Notebook: a 66-residue minibinder against a GntR family transcriptional regulator

Target, a GntR family transcriptional regulator from Actinomycetes (possibly one domain of it): MFVLIDPTTVTPVFTQIAESIATQIATGTVATGSRLPAAKELADSLGVNVHTVLRAYQELRDDGQVELRRGRGAVVLGVPTAEGVRVAVAQAAAEAKAAGIPIGTLLALIRKEYES
Binder, starting design, 66 residues: QEKPVEDMSDEEIRRELLELMKKYIKRNGPNSEFEELYRKVKERKLGSEELGRFSKQALRQLRLFQ

Here is the predicted structure of the unmutated complex.
Amino acid sequence: MFVLIDPTTVTPVFTQIAESIATQIATGTVATGSRLPAAKELADSLGVNVHTVLRAYQELRDDGQVELRRGRGAVVLGVPTAEGVRVAVAQAAAEAKAAGIPIGTLLALIRKEYES
Amino acid sequence: QEKPVEDMSDEEIRRELLELMKKYIKRNGPNSEFEELYRKVKERKLGSEELGRFSKQALRQLRLFQ
């Protein structure tokens, strides 16, 4: 598992951590059934408060990606995103880029489709 | 025997970072975003602020989670 953050962006640091881990679960880089690092260890490596990492882990739990164990543990529940979904996303991104469609517009279109 | 990241020159950080990123890719398989970051660090195409910010985070993390 490998997490980078940029504290200079508008995205909250805990959101950056949660999205990075969720992406790595979706790609299979972080395996289902594995344990995430202890929140203190990850926080120390990133130079952030441990509460920031705990909040990220709670967000992952609320999305069904991890189970928070008593104490300090987080166990990965999420499975890799199906190949068909990844291929479709790659195709949509390539076509949007070729058409000059901004990323924000693409994300709004995807959200509308997902929620319909 | 590891020198603290704070005491390392930019070239020392870059060299160790490239070595540890290579090992990470070998262990975890190809990842296009991680390989793109590796290429940018190798070719010095990151801006100096971006390189300094992410290189230290990455180096500390790769030293701890190998």

GntR regulators are bacterial transcription factors that bind DNA through a winged-helix domain. The surface of interest here is the target's first stretch, M1 to T8, with S20 and Q24 on one nearby helix and E41 to G47 on and just after another. It mixes greasy side chains (F2, L4, I5), an acid (D6), a proline (P7) and exposed backbone. Nobody has measured binding for these designs; the structures and the outcomes alike are computed. Each step changes the best design so far, called the template.

1. The changes are R53→H and A58→R, both on the binder's helix 3. The starting design is the template, and the model cannot place it on the target with any confidence, so neither old residue has a contact to report. When R53→H and A58→R are modeled together, the complex is predicted to be destabilized. The template stays. The new version has no trustworthy placement either, so the contacts cannot explain the drop, and the two changes cannot be told apart.

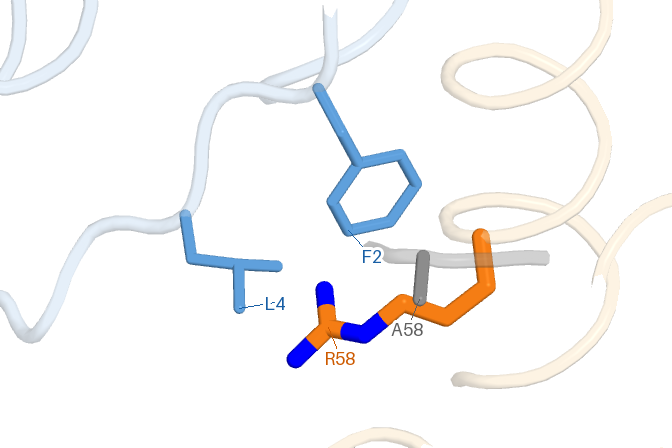
Close-up of A58→R near the target's F2 and L4, with the old side chain gray, the new one orange and the target's residues blue. In every panel, a dashed line is a polar contact in that particular model; the text follows the consensus of the predictions, so the two can differ.

2. The changes are E50→K and L51→V, neighbors on helix 3. Neither old residue has a dependable contact, since the template is still unplaced. Consider the pair, which is predicted to improve binding; it becomes the template. The binder now has a confident placement, with K50 in a salt bridge to the target's D6, while V51 makes no lasting contact. A positive charge probably suits D6 better than the old negative one, though V51's share is untested.

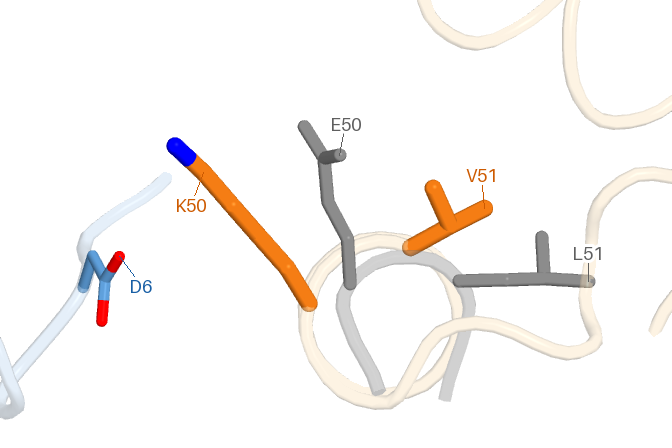
Close-up of E50→K and L51→V, with the target's D6.

3. The change is N28→H, near the end of helix 1. N28 has no steady contact with the target. N28→H is likely a wash by prediction, and the template stays. H28 does not reach the target either. Elsewhere, the binder's E33 comes to rest against the target's Q24, while Y24 loses its hydrogen bond to the backbone of M1. A position this far from the surface probably has little direct say.

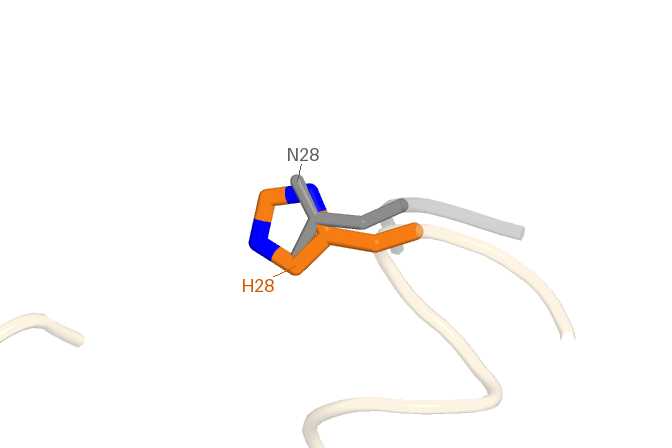
Close-up of N28→H, where no target residue is close enough to be drawn.

4. The change is A58→L on helix 3. A58 sits against the target's F2. When A58→L is modeled, the predicted strength of the complex is about unchanged, and the template stays. L58 still rests on F2, and the binder's L37 now meets F2 as well. More greasy surface near F2 looks favorable on paper, yet the contacts do not show why it brings no gain here.

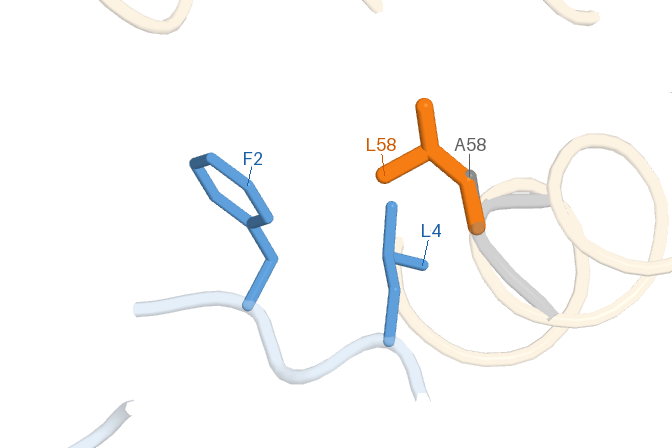
Close-up of A58→L, with the target's F2 and L4.

5. The change is F54→Q on helix 3. F54 lies against the target's L4, I5 and D6. Consider F54→Q, which is predicted to improve binding; it becomes the template. Q54 keeps its contact with L4 and adds a hydrogen bond to the backbone of I5. Around it, L37 reaches L4, K50 lies against D6 and Q61 hydrogen-bonds to S45, while Y24 gives up its bond to the backbone of M1. Glutamine can probably serve this edge better because it offers hydrogen bonding that phenylalanine's ring lacks.

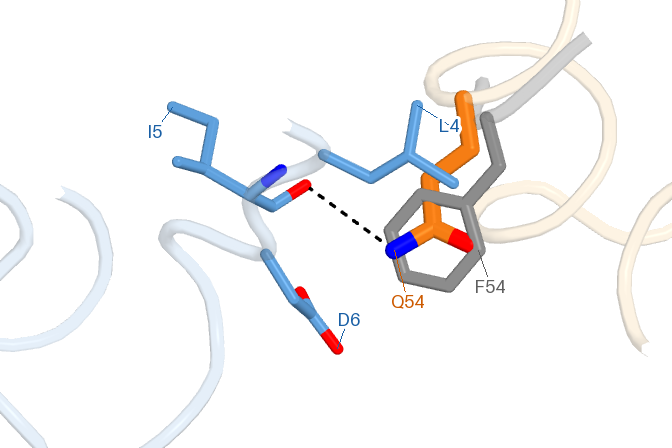
Close-up of F54→Q, with the target's L4, I5 and D6.

6. The change is Q61→E, toward the end of helix 3. Q61 is busy: it touches the target's F2 and S45, and hydrogen-bonds to S45 and to the backbone of V3. Q61→E is likely a severe setback, by prediction, and the template stays. The model loses its confident placement, so no new contacts can be read. The two side chains are nearly the same size, so the added negative charge is the likelier culprit.

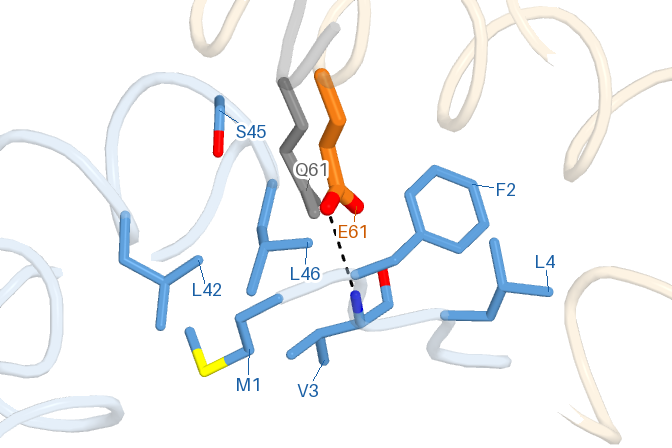
Close-up of Q61→E, with the target's M1, F2, V3, L4, L42, S45 and L46.

7. The change is Q61→L, at the same position. The template's Q61 still has the contacts just described, with F2, S45 and the backbone of V3. When Q61→L is modeled, the complex is predicted to be strongly destabilized, and the template stays. Again the confident placement disappears. Leucine is similar in size and carries no charge, but its side chain cannot hydrogen-bond, which probably matters beside S45 and the V3 backbone.

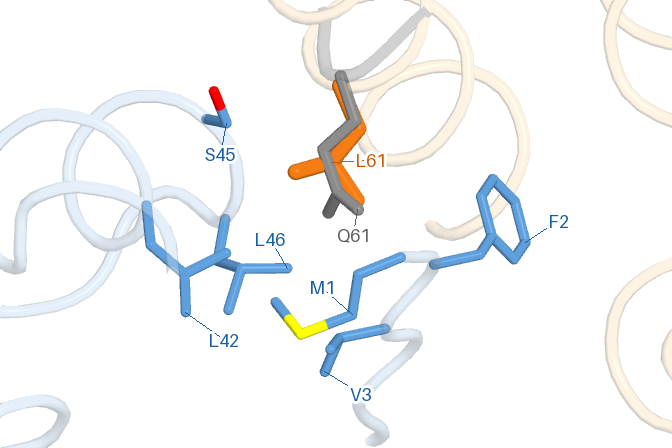
Close-up of Q61→L, with the target's M1, F2, V3, L42, S45 and L46.

8. The change is Q61→Y, the same position once more, with the same glutamine contacts at stake. Consider Q61→Y, which is predicted to worsen binding badly; the template stays. The confident placement is lost here too. Tyrosine can hydrogen-bond, so that ability alone does not seem to be enough; its larger ring may not fit the space glutamine fills.

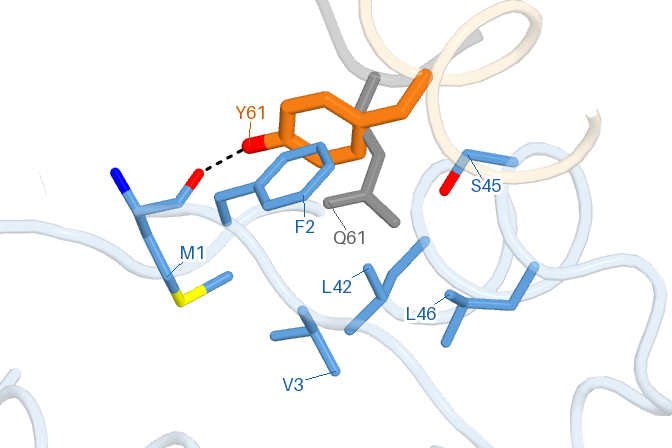
Close-up of Q61→Y, with the target's M1, F2, V3, L42, S45 and L46.

9. The change is Q57→D, one turn before Q61 on helix 3. Q57 hydrogen-bonds to the backbone of the target's I5 and rests on L46. Q57→D is likely a setback, by prediction, and the template stays. D57 still meets L46 but loses the bond to I5. The binder's R53 gains a hydrogen bond to the backbone of L46, while Q61 lets go of S45. Aspartate is shorter and charged, so it is probably a poor stand-in for glutamine's reach.

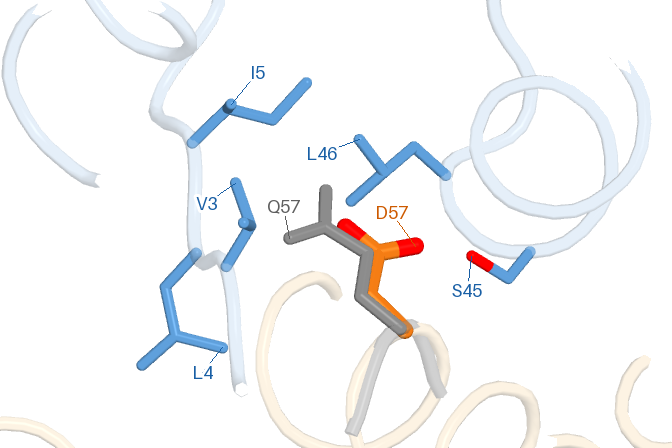
Close-up of Q57→D, with the target's V3, L4, I5, S45 and L46.

10. The change is L64→K, near the binder's C-terminus. L64 only grazes the target's E41 and S45. When L64→K is modeled, the complex is predicted to be about as stable as before, and the template stays. K64 settles against E41, but Q61 loses its hydrogen bond to S45. Lysine's positive charge should suit E41; the lost bond may offset that.

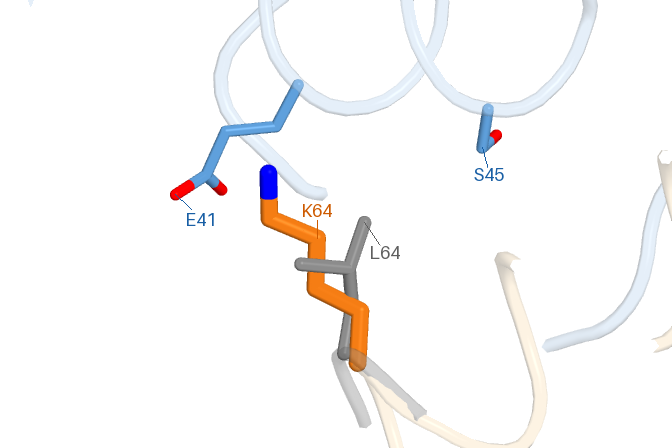
Close-up of L64→K, with the target's E41 and S45.

11. The change is A58→Y on helix 3. In this template A58 lies against the target's F2. Consider A58→Y, which is predicted to worsen binding by a wide margin; the template stays. No confident placement survives, so the new contacts are unknown. The tyrosine ring is probably too bulky for this spot, where leucine was tolerated in step 4.

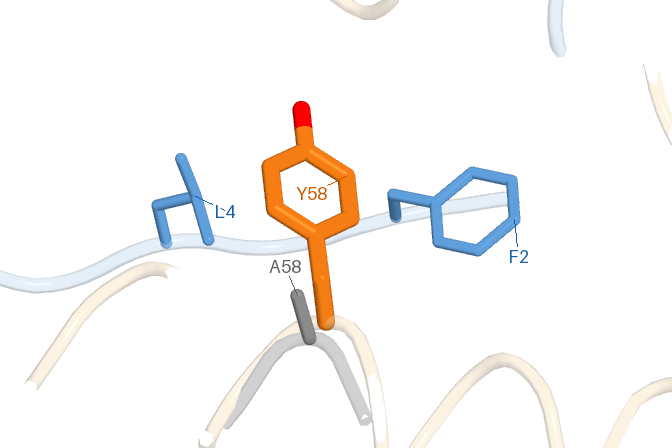
Close-up of A58→Y, with the target's F2 and L4.

12. The change is R53→I on helix 3. R53 forms a salt bridge with the target's D6 and also rests on P7. R53→I is likely an improvement, by prediction, and it becomes the template. I53 keeps the contact with P7 and gives up the salt bridge, while the binder's E49 now touches T8. A nonpolar side chain probably suits the proline, though the contacts do not show why losing the salt bridge costs so little.

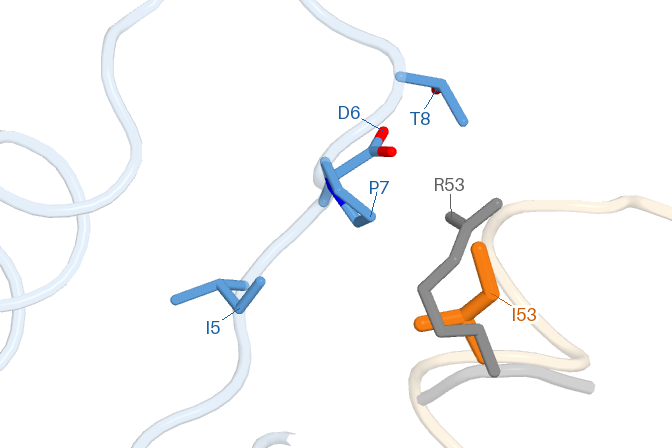
Close-up of R53→I, with the target's I5, D6, P7 and T8.

13. The changes are E33→Q, in the loop after helix 1, and Q57→Y on helix 3. E33 hydrogen-bonds to the target's S20 and touches Q24; Q57 bonds to the backbone of I5 and rests on L46. When both are modeled, the complex is predicted to be strongly destabilized, and the template stays. The confident placement goes. Tyrosine's bulk at 57 is one possible reason, but nothing here separates the two changes.

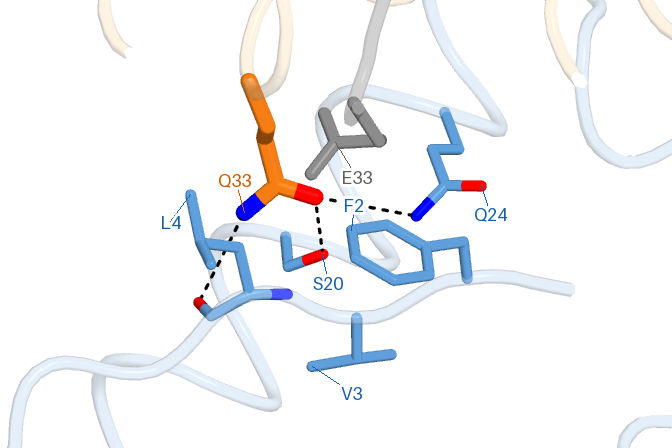
Close-up of E33→Q, with the target's F2, V3, L4, S20 and Q24.

14. The changes are L37→F on helix 2 and E49→D on helix 3. L37 rests on the target's L4, and E49 on T8. Consider the pair, which is predicted to worsen binding; the template stays. F37 still meets L4, but D49 has no steady contact, and Q61 trades F2 and S45 for V3. Aspartate's shorter side chain may explain the loss at T8, but the blame cannot be divided.

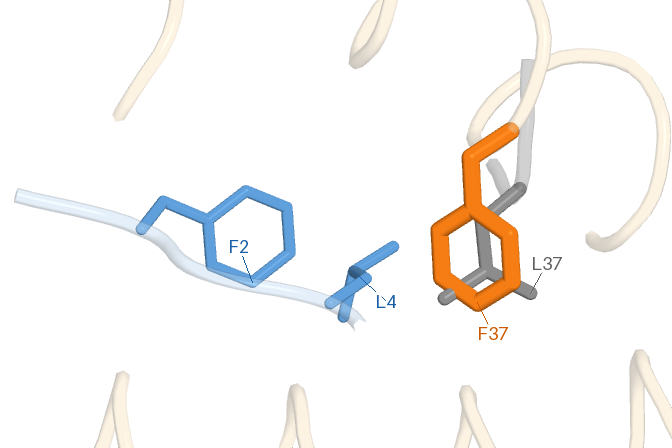
Close-up of L37→F, with the target's F2 and L4.

15. The change is A58→L, the same one as in step 4, now in a template that carries Q54 and I53. Here A58 makes only slight contact with the target's L4. A58→L is likely an improvement this time, by prediction, and it becomes the template. L58 reaches both F2 and L4, and the binder's R60 hydrogen-bonds to the backbone of S45, though L37 loses L4. Leucine probably fills greasy space that alanine leaves open, and the differing result suggests that its value depends on its neighbors.

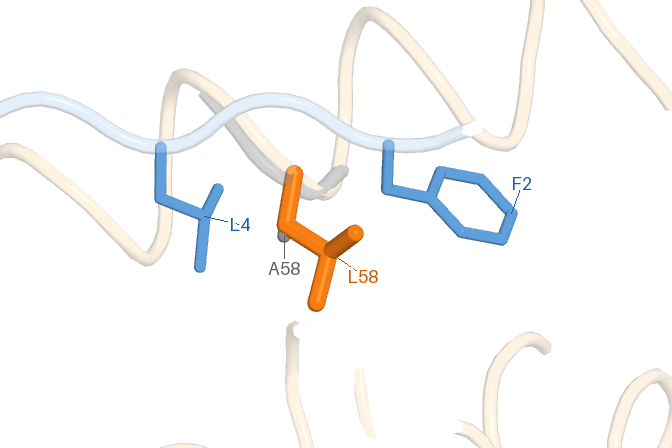
Close-up of A58→L, with the target's F2 and L4.

16. The change is K50→N on helix 3. K50 lies against the target's D6. When K50→N is modeled, the complex is predicted to be destabilized, and the template stays. N50 still touches D6 and even hydrogen-bonds to it. Asparagine has no positive charge to set against the acid, which is probably what is missed.

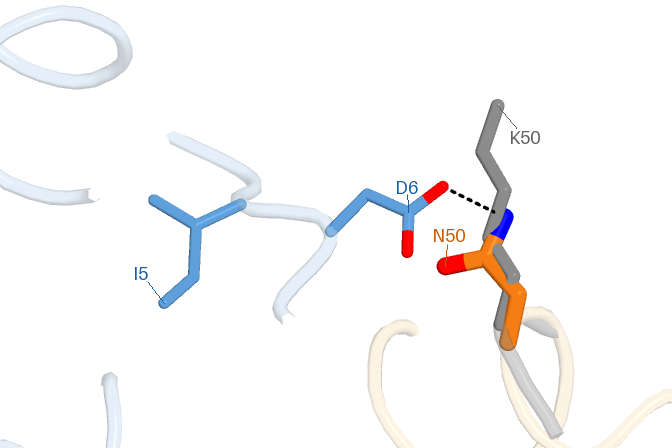
Close-up of K50→N, with the target's I5 and D6.

17. The changes are D10→M on helix 1, K40→A on helix 2 and F65→Y on helix 3. D10 and K40 have no steady contact with the target; F65 rests on P37. Consider the three together, which are predicted to improve binding; they become the template. M10 and A40 still touch nothing on the target, while Y65 moves to F2. L37 regains L4, Q57 adds a hydrogen bond to the backbone of L46, and L64 lies against E41. Position 65 is the only one of the three in contact, but no variant isolates its effect.

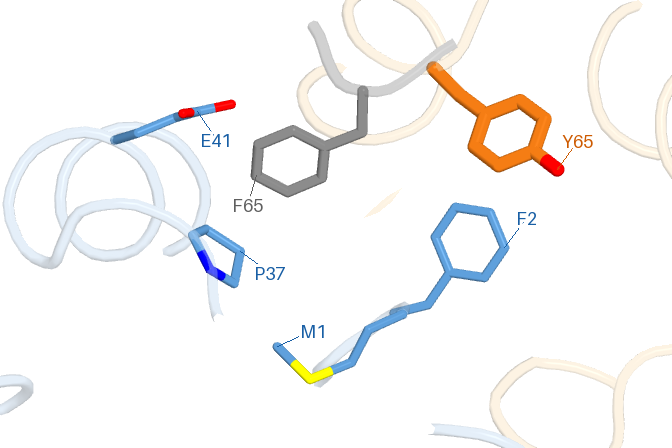
Close-up of F65→Y, with the target's M1, F2, P37 and E41.

The design from step 17 is the overall best, predicted to bind far better than the starting design and placed with confidence on the target.

Binder, final design: QEKPVEDMSMEEIRRELLELMKKYIKRNGPNSEFEELYRAVKERKLGSEKVGIQSKQLLRQLRLYQ

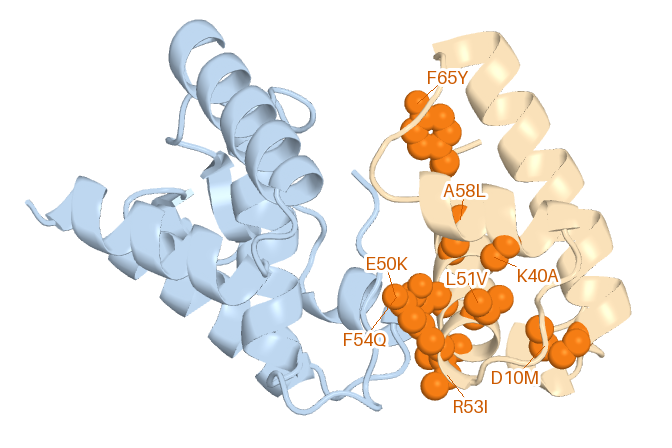
The whole final complex, with the target pale blue, the binder pale orange and the side chains that differ from the start shown as orange spheres.

What this target wants from a binder, as far as the predictions go, is one helix laid along its first residues, with glutamines at the backbone and greasy side chains between them. Position 61 is the most demanding: it favors glutamine, which meets F2, S45 and the V3 backbone, and acid, leucine and tyrosine all fare far worse. Position 57 also favors glutamine, for the backbone of I5 and L46; aspartate is worse, and tyrosine fails in company with another change. At 54, glutamine is preferred over phenylalanine.

Position 50 favors lysine facing D6. Asparagine is predicted to be weaker, and the original glutamate gave way to lysine in a paired change. Position 53 favors isoleucine against P7 over arginine. Position 58 favors leucine toward F2 and L4, but only once its neighbors had changed; tyrosine there is predicted to be much too costly, and arginine did poorly alongside a second change.

F2 is the greasy center, also met by the binder's Y24, N31, F34, L62 and Y65. Of these only 65 was varied, and only in company. L37 on L4 and E49 on T8 look worth keeping, though they were tested only together. The predictions favor avoiding added negative charge at 57 and 61 and a bulky ring at 58 or 61, and spending little effort on positions such as 28 that do not reach the target.